# Side-chain replacements in a nanobody against a phage tail assembly chaperone

A charged arginine stood out from a largely nonpolar stretch of helix in the target, a phage tail assembly chaperone from Castellaniella. Beside this helix lay a second one and a short polar loop. The binder modelled against this site was a 121-residue nanobody.

Target sequence: MAIKLEPNPTFRATVTIQPPGDGKPFDIDCEFRHKTTEQRDEFAKSTKNDLDAVREILVGWKDDAVPYSDDVLATLIGNYPSAAVAFVGTYLRELMGARRGN

Starting nanobody: QVQLQESGGGLVQAGGSLRLSCAASGRTSGIKLVGWFRQAPGKEREFVAAIGWNVNYSNYADSVKGRFTISRDNAKNTVYLQMNSLKPEDTAVYYCAAYVVTSSGSFSFYWGQGTQVTVSS

Predicted structure:
Amino acid sequence: MAIKLEPNPTFRATVTIQPPGDGKPFDIDCEFRHKTTEQRDEFAKSTKNDLDAVREILVGWKDDAVPYSDDVLATLIGNYPSAAVAFVGTYLRELMGARRGN
Amino acid sequence: QVQLQESGGGLVQAGGSLRLSCAASGRTSGIKLVGWFRQAPGKEREFVAAIGWNVNYSNYADSVKGRFTISRDNAKNTVYLQMNSLKPEDTAVYYCAAYVVTSSGSFSFYWGQGTQVTVSS
Repeated sequence: MAIKLEPNPTFRATVTIQPPGDGKPFDIDCEFRHKTTEQRDEFAKSTKNDLDAVREILVGWKDDAVPYSDDVLATLIGNYPSAAVAFVGTYLRELMGARRGN
Repeated sequence: QVQLQESGGGLVQAGGSLRLSCAASGRTSGIKLVGWFRQAPGKEREFVAAIGWNVNYSNYADSVKGRFTISRDNAKNTVYLQMNSLKPEDTAVYYCAAYVVTSSGSFSFYWGQGTQVTVSS
């Protein structure tokens, strides 16, 4: 008997959200899904709506005042034009960037 | 449908500079983020830098921070990567890619064909 349990590993990264105008940026301590090489290639090539794309990479975040939920994420993306960009950009930097050694 | 065309690659000596351009055409109204990625032979594609199209956002890989600067000219639908203090390990094909969201909330990630950068020692 072989039961394959394949929980997606995660990693943490800080996402900085720039409010509209001259507002002070704020940070969100996020947990993201680690993707295998094949999954990264598929994500980098795939078409998804913006909420589903962020949901595919974001597990959640740590914030005492505003706990994570799907509805809160949708509200944040709707209220902050930079939010989806910041989540996706941070994810790409962390997963496809500084972690690659020679 | 968004088309991306990179240009500005070439051969340069270590310590030199190059400026890459990524020109976007087609349905560019939904562009949210443009990024630069690179791939050296035998290696996986890696993130270099990204810039927000209509929002104040930029981000760099640690290996290029302080040496590379990403910028944009939205009137020309073009993103630039200024590469200074180039090193042989920067040798790669550089690709731009665009994250595009439509008014209906659809999301697409489009890639250019790449431009070769070769840094000699």

All structures and binding outcomes were computed predictions, not measurements. Each variant was compared with the baseline, the best design up to that point. Replacements were always in the binder, and numbering is sequential along each chain.

## Tyr57 to Asn

Tyr57 in CDR2 was replaced with Asn. Its original contacts were unknown because the starting design could not be placed reliably on the target. The variant was predicted to lose affinity. Its placement was also uncertain, so no contact explained the loss.

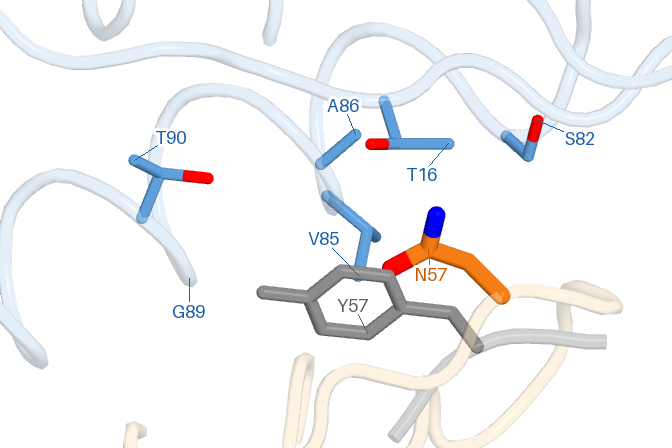
Tyr57 to Asn near target Val85, Ala86, Gly89 and Thr90, with the old side chain gray, the new one orange and target residues blue. The close-ups each come from a single predicted structure, whose polar contacts are dashed; some don't hold up in repeat predictions, and the text doesn't count them.

## Lys32 to Ala and Phe107 to Val

Lys32 in CDR1 became Ala and Phe107 in CDR3 became Val, neither having known partners. Under these replacements, predicted affinity held about steady. Removing a charge and a ring left the binding position unresolved, and the baseline was kept.

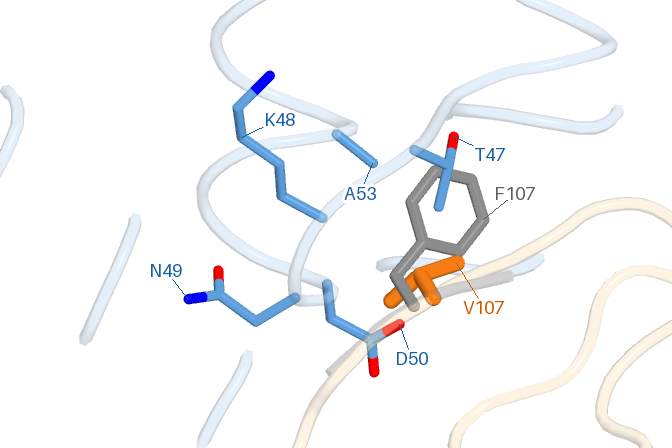
Phe107 to Val near target Thr47, Lys48, Asn49 and Asp50.

## Lys32 to Arg and Gly52 to Leu

Lys32 became Arg, preserving its charge, while Gly52 in CDR2 gained a Leu side chain. The complex was predicted to form less readily. Without a dependable model, neither replacement could be singled out.

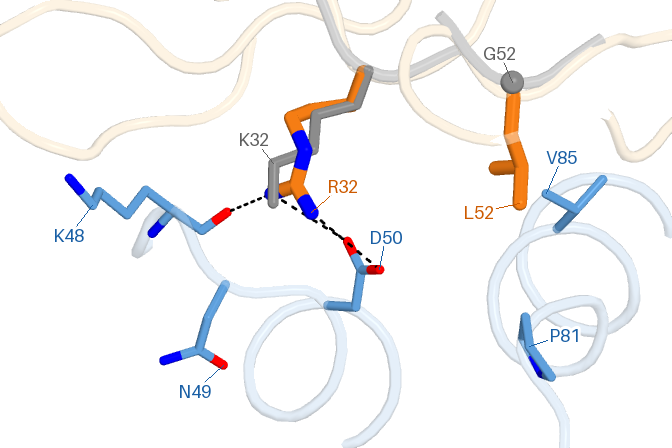
Lys32 to Arg and Gly52 to Leu near target Asp50, Pro81 and Val85, with the old binder overlaid on the new pose.

## Tyr57 to His

Tyr57 was exchanged for the smaller, more polar ring of His. This variant lost predicted affinity. Its contacts were unresolved, but together with the Asn result it suggested that the position needed Tyr's larger aromatic surface or its hydroxyl.

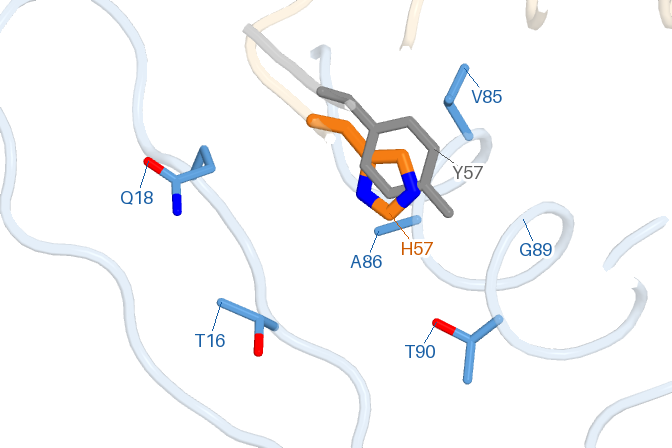
Tyr57 to His near target Gln18, Val85, Ala86 and Thr90.

## Asn59 to Asp

Asn59 in CDR2, with no established partner, became the similarly sized but acidic Asp. Predicted affinity stayed about level. Asp59 formed a salt bridge with target Arg93, but the cost of burying charges may have offset the attraction. The replacement was not retained.

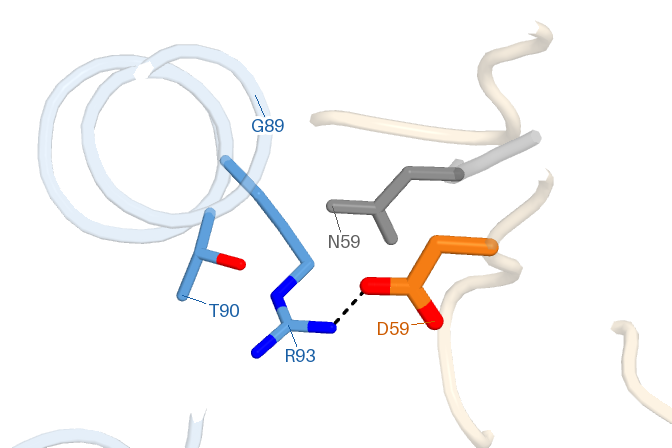
Asn59 to Asp near target Gly89, Thr90 and Arg93.

## Leu33 to Phe, Phe107 to Ile and Phe109 to Gly

Leu33 in CDR1 was enlarged to Phe, while CDR3 lost two rings through Phe107 to Ile and Phe109 to Gly. The modelled complex formed less readily. Its geometry remained too uncertain to supply a reason.

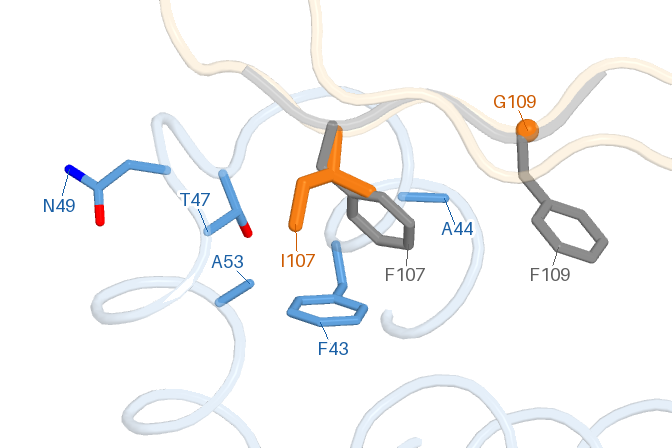
Phe107 to Ile and Phe109 to Gly near target Phe43, Ala44 and Thr47, with the old binder overlaid on the new pose.

## Val55 to Pro and Phe107 to Met

Val55 in CDR2 became Pro, and Phe107 became Met. The variant was expected to lose affinity. Proline may have constrained the loop, but no reliable contacts were available to test that idea.

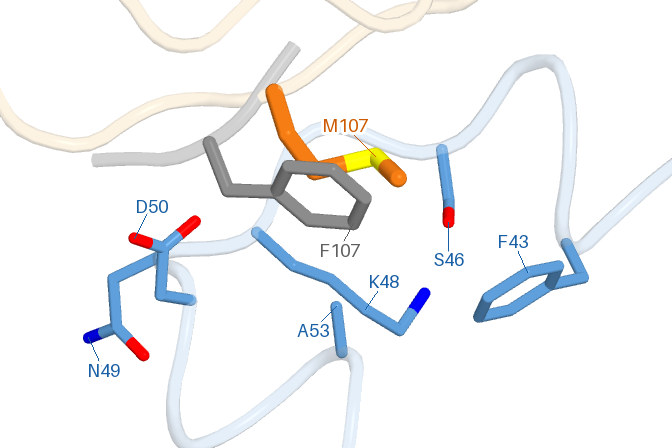
Phe107 to Met near target Phe43, Lys48, Asn49 and Asp50.

## Val101 to Arg, Ser106 to Asp and Ser108 to Thr

In CDR3, whose contacts were still undefined, Val101 became Arg, Ser106 became Asp and Ser108 became Thr. Predicted affinity went up, and this variant became the baseline.

The binder now had a defined position. Arg101 hydrogen-bonded to the backbone of target Lys48, Asp106 lightly contacted target Ala44, Lys45, Thr47 and Lys48, and Thr108 grazed target Ala44. The added charges plausibly suited this polar, lysine-bearing region, although the individual contributions were not separated.

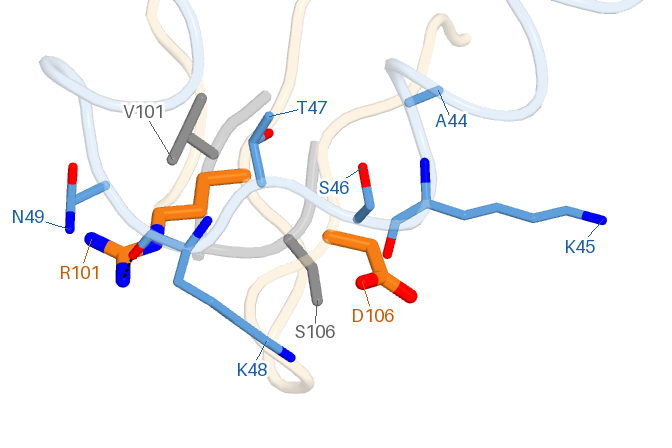
Ser106 to Asp and Val101 to Arg near target Lys45, Thr47 and Lys48, with the old binder overlaid on the new pose.

## Gly105 to Asp

Gly105 in CDR3, which lay at the edge of target Thr47 and Lys48, became Asp. The complex was predicted to form less readily and lost its defined arrangement. The loop may have needed glycine's flexibility or lack of bulk.

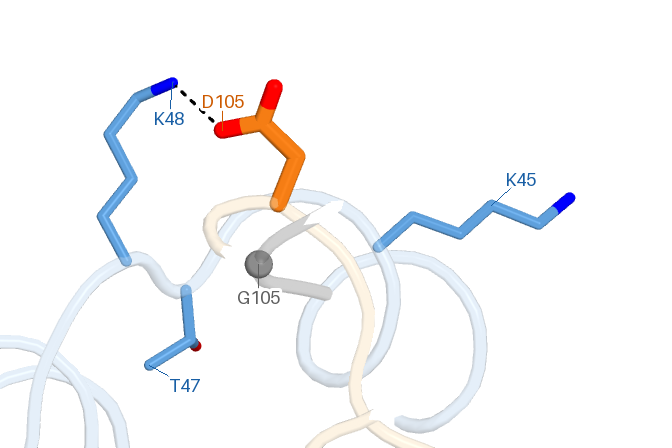
Gly105 to Asp near target Lys45, Thr47 and Lys48.

## Asn56 to Tyr and Asn59 to Arg

In CDR2, Asn56, which rested against target Gln18, became Tyr, and Asn59, against target Arg93, became Arg. The variant lost much of its predicted affinity and could no longer be placed reliably. Repulsion between the arginines was a plausible cause, as was the added bulk at position 56.

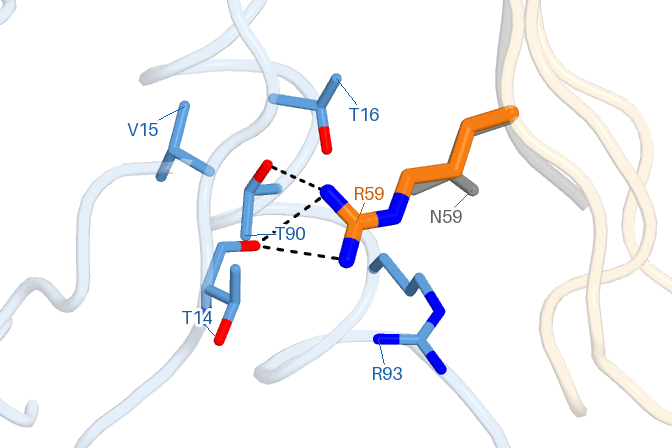
Asn59 to Arg near target Thr16, Thr90 and Arg93.

## Asn56 to Ile and Tyr99 to Trp

Asn56, beside target Gln18, became Ile. Tyr99 in CDR3, which contacted target Phe43 and Val88, became Trp. Under this pair, predicted affinity rose, and both were carried forward.

Ile56 stayed against Gln18, while Trp99 covered target Asp50, Ala53, Ala84, Val85 and Val88. Binder Leu33 reached target Val88, binder Phe47 reached target Leu92, and binder Phe107 traded side-on contact with target Thr47 for a backbone hydrogen bond. Binder Lys32 lost its salt bridge to target Asp50, and Arg101 its bond to target Lys48. The broad indole probably suited this mostly nonpolar patch, though Ile56 may also have contributed.

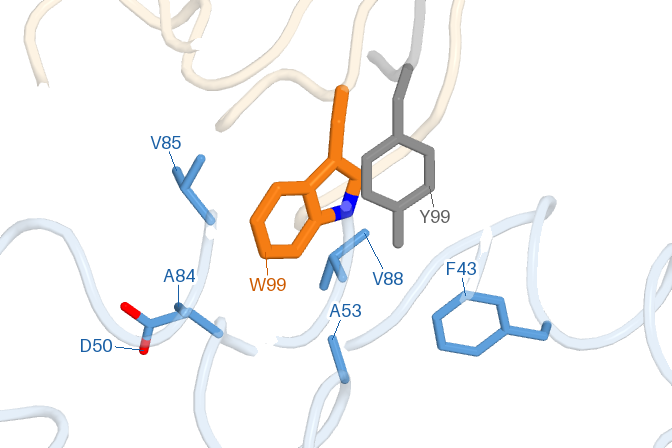
Tyr99 to Trp near target Phe43, Ala53, Ala84, Val85 and Val88.

## Leu33 to Ala, Tyr57 to Asp and Asp106 to Leu

Leu33, against target Val85 and Val88, became Ala. Tyr57, which lay over target Val85, Ala86 and Gly89 and hydrogen-bonded to the Thr90 backbone, became Asp. Asp106, lightly touching target Ser46 to Lys48, became Leu.

The complex was predicted to form far less readily, and its geometry became uncertain. Stripping nonpolar cover from the helix was a likely cause, consistent with the earlier Tyr57 variants, though Leu106 could not be excluded.

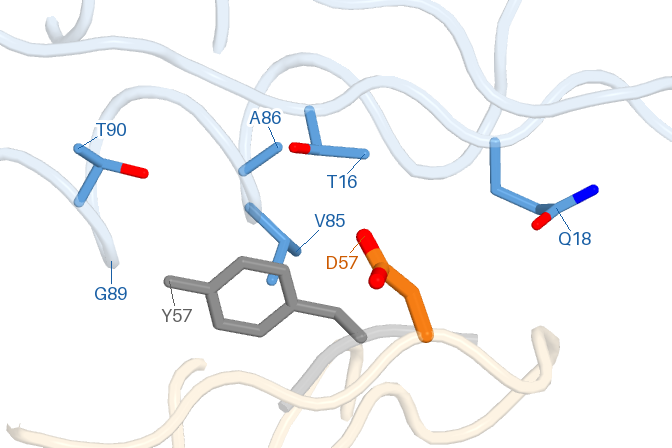
Tyr57 to Asp near target Val85, Ala86, Gly89 and Thr90.

## Ile56 to Tyr

Ile56, in contact with target Gln18, alone became Tyr. The variant lost predicted affinity. Tyr56 only skimmed target Gln18 and Ser82. Binder Lys32 regained target Asp50, but Trp99 left that residue and Thr108 left target Ser46. The ring apparently fitted less well than a compact side chain.

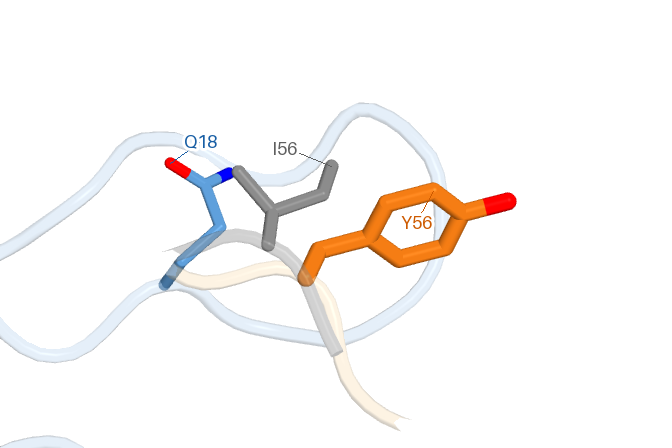
Ile56 to Tyr beside target Gln18.

## Gly105 to Ala and Asp106 to Tyr

Gly105, marginally touching target Lys48 and Asn49, became Ala, and Asp106, near target Ser46 to Lys48, became Tyr. Predicted affinity went down.

Ala105 kept the same light contacts, while Tyr106 grazed only target Thr47. The Lys32 salt bridge returned, but Leu33 separated from target Val88 and Trp99 from target Asp50. A stiffer loop or the missing acid may have shifted the binder.

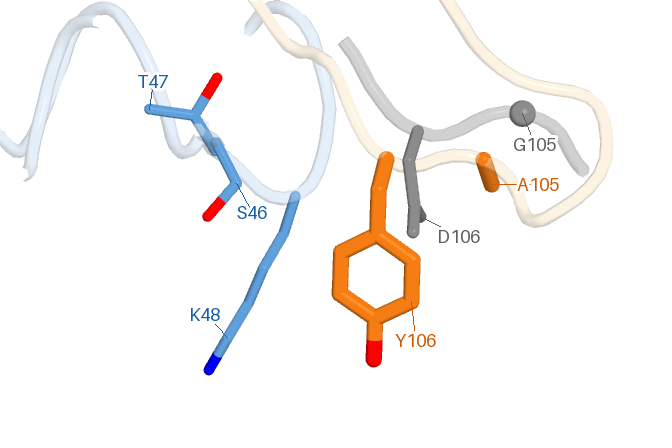
Asp106 to Tyr and Gly105 to Ala near target Ser46, Thr47 and Lys48.

## Leu33 to Glu and Val55 to Thr

Leu33, against target Val85 and Val88, became Glu. Val55, against target Pro81, Ser82 and Val85, became Thr. The modelled complex formed much less readily and had no dependable arrangement. Both replacements brought polar groups to a largely hydrophobic surface, which probably made them costly to bury.

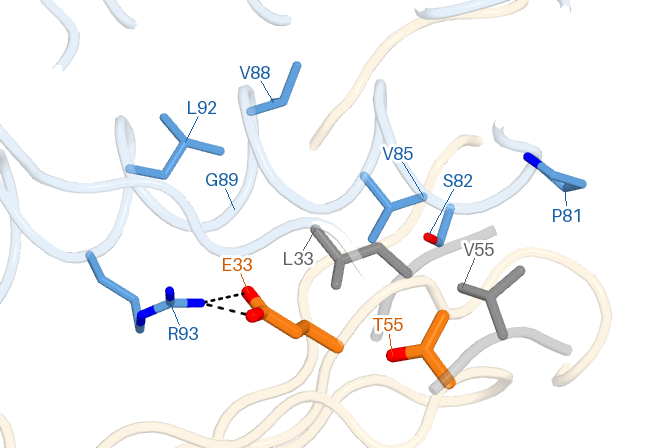
Leu33 to Glu and Val55 to Thr near target Pro81, Val85 and Val88.

## Phe107 to Thr

Phe107, which lay against target Asn49 and Asp50 and shared a backbone hydrogen bond with target Thr47, became Thr. The variant gained predicted affinity and became the baseline.

Thr107 contacted target Lys48 and Asn49, bonding to the Lys48 backbone through both main chain and side chain. Binder Lys32 and Arg101 formed salt bridges with target Asp50, and framework Glu44 hydrogen-bonded to target Thr37, although Thr108 lost its contact with target Ser46. A small polar residue probably matched the loop's exposed backbone and left Asp50 more accessible. The nonpolar Val, Ile and Met, tested earlier in combinations, offered no such side-chain bond.

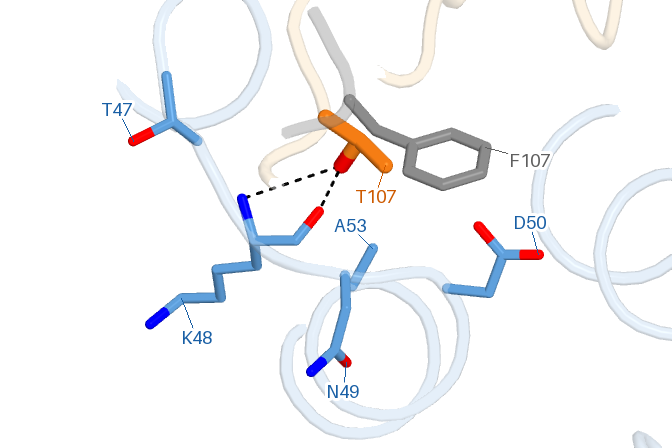
Phe107 to Thr near target Thr47, Lys48, Asn49 and Asp50.

## Asn54 to Ser and Thr107 to Asn

Asn54 in CDR2, which had no persistent target contact, became Ser, and Thr107, bonded to target Lys48, became Asn. Predicted affinity went up, and both replacements were retained.

Ser54 likewise had no lasting partner. Asn107 kept the bonds to the Lys48 backbone and added one to target Asp50. Binder Asp106 settled against Lys48 and bonded to the backbone of target Asn49, while Trp99 lost target Val85. The longer reach of the amide was a likely explanation, but an indirect effect of Ser54 remained possible.

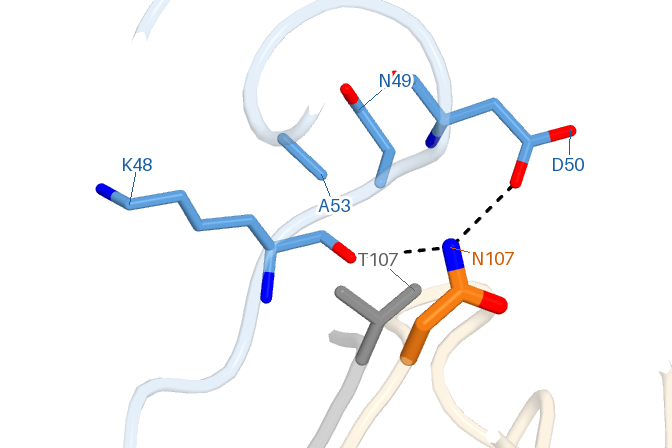
Thr107 to Asn near target Lys48, Asn49 and Asp50.

## Gly105 to Asp and Asn107 to Thr

Gly105, just touching target Asn49, became Asp, and Asn107, bonded to target Lys48 and Asp50, reverted to Thr. The complex was predicted to form less readily.

Asp105 made a backbone hydrogen bond with Asn49, and binder Glu46 met target Ala98. However, Thr107 lacked the Asp50 bond, and Asp106 lost its hold on Lys48 and Asn49. Either replacement could have been responsible, since Asp105 alone had previously lowered predicted affinity.

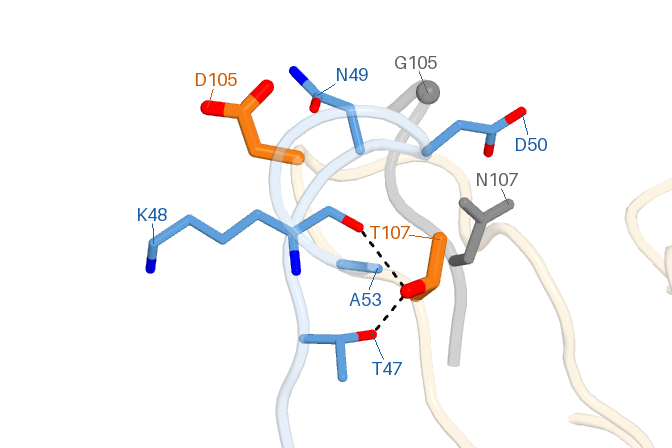
Asn107 to Thr and Gly105 to Asp near target Lys48, Asn49 and Asp50.

## Val55 to Leu, Asn59 to Tyr and Asp106 to Glu

Val55, against target Pro81, Ser82 and Val85, became Leu. Asn59, hydrogen-bonded to target Arg93, became Tyr. Asp106, which contacted target Thr47 and Lys48 and bonded to the Asn49 backbone, became Glu. The variant lost predicted affinity.

Leu55 no longer met Pro81, Tyr59 lay along target Gly89, Thr90 and Arg93 without the hydrogen bond, and Glu106 lacked the Asn49 bond. Binder Tyr57 moved from target Val85 and Ala86 to Gln18, which Ile56 left, while Trp99 regained Val85. The larger side chains apparently disturbed a close fit.

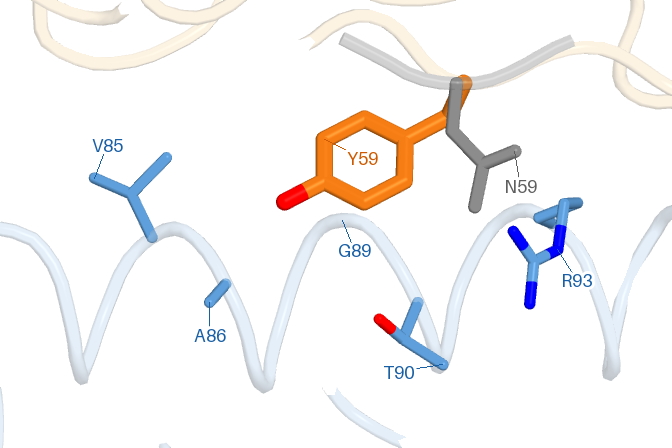
Asn59 to Tyr near target Gly89, Thr90 and Arg93.

## The best design and what the predictions favored

The best design carried Ser54, Ile56, Trp99, Arg101, Asp106, Asn107 and Thr108. Its predicted binding was far stronger than that of the start, and its interface was modelled with confidence.

Final nanobody: QVQLQESGGGLVQAGGSLRLSCAASGRTSGIKLVGWFRQAPGKEREFVAAIGWSVIYSNYADSVKGRFTISRDNAKNTVYLQMNSLKPEDTAVYYCAAWVRTSSGDNTFYWGQGTQVTVSS

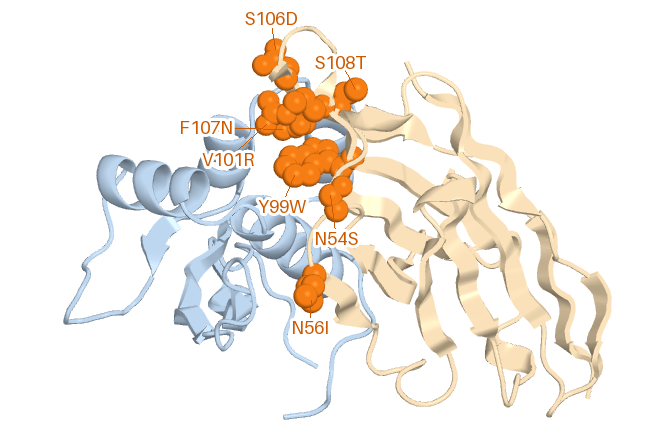
The final complex, with the target pale blue, the binder pale orange and side chains that differ from the start as orange spheres.

On the target helix around Val85 and Val88, the predictions favored nonpolar cover from binder Leu33, Val55, Tyr57 and Trp99, with a compact Ile56 beside target Gln18. Binder Phe109 covered target Phe43, Ala44 and Leu92, while framework Phe37 and Phe47 met target Met96. Target Arg93 was served by binder Asn59, the Tyr60 backbone and Asp62, and target Arg40 by binder Glu44. These framework residues were never varied, so their importance rested on modelled contacts alone.

At the target loop from Ser46 to Asn49 and the adjacent Asp50, the predictions favored short polar side chains. Binder Asp106, Asn107 and Thr108 bonded to the exposed backbone, Asn107 and Lys32 engaged Asp50, and position 105 fared best as Gly.

The clearest replacements to avoid were smaller polar residues at binder position 57, Tyr at 56, Asp at 105 and a return to Phe at 107. Variants with several replacements also argued, less directly, against a small or charged residue at 33, larger residues at 106 and a positive charge at 59 facing target Arg93.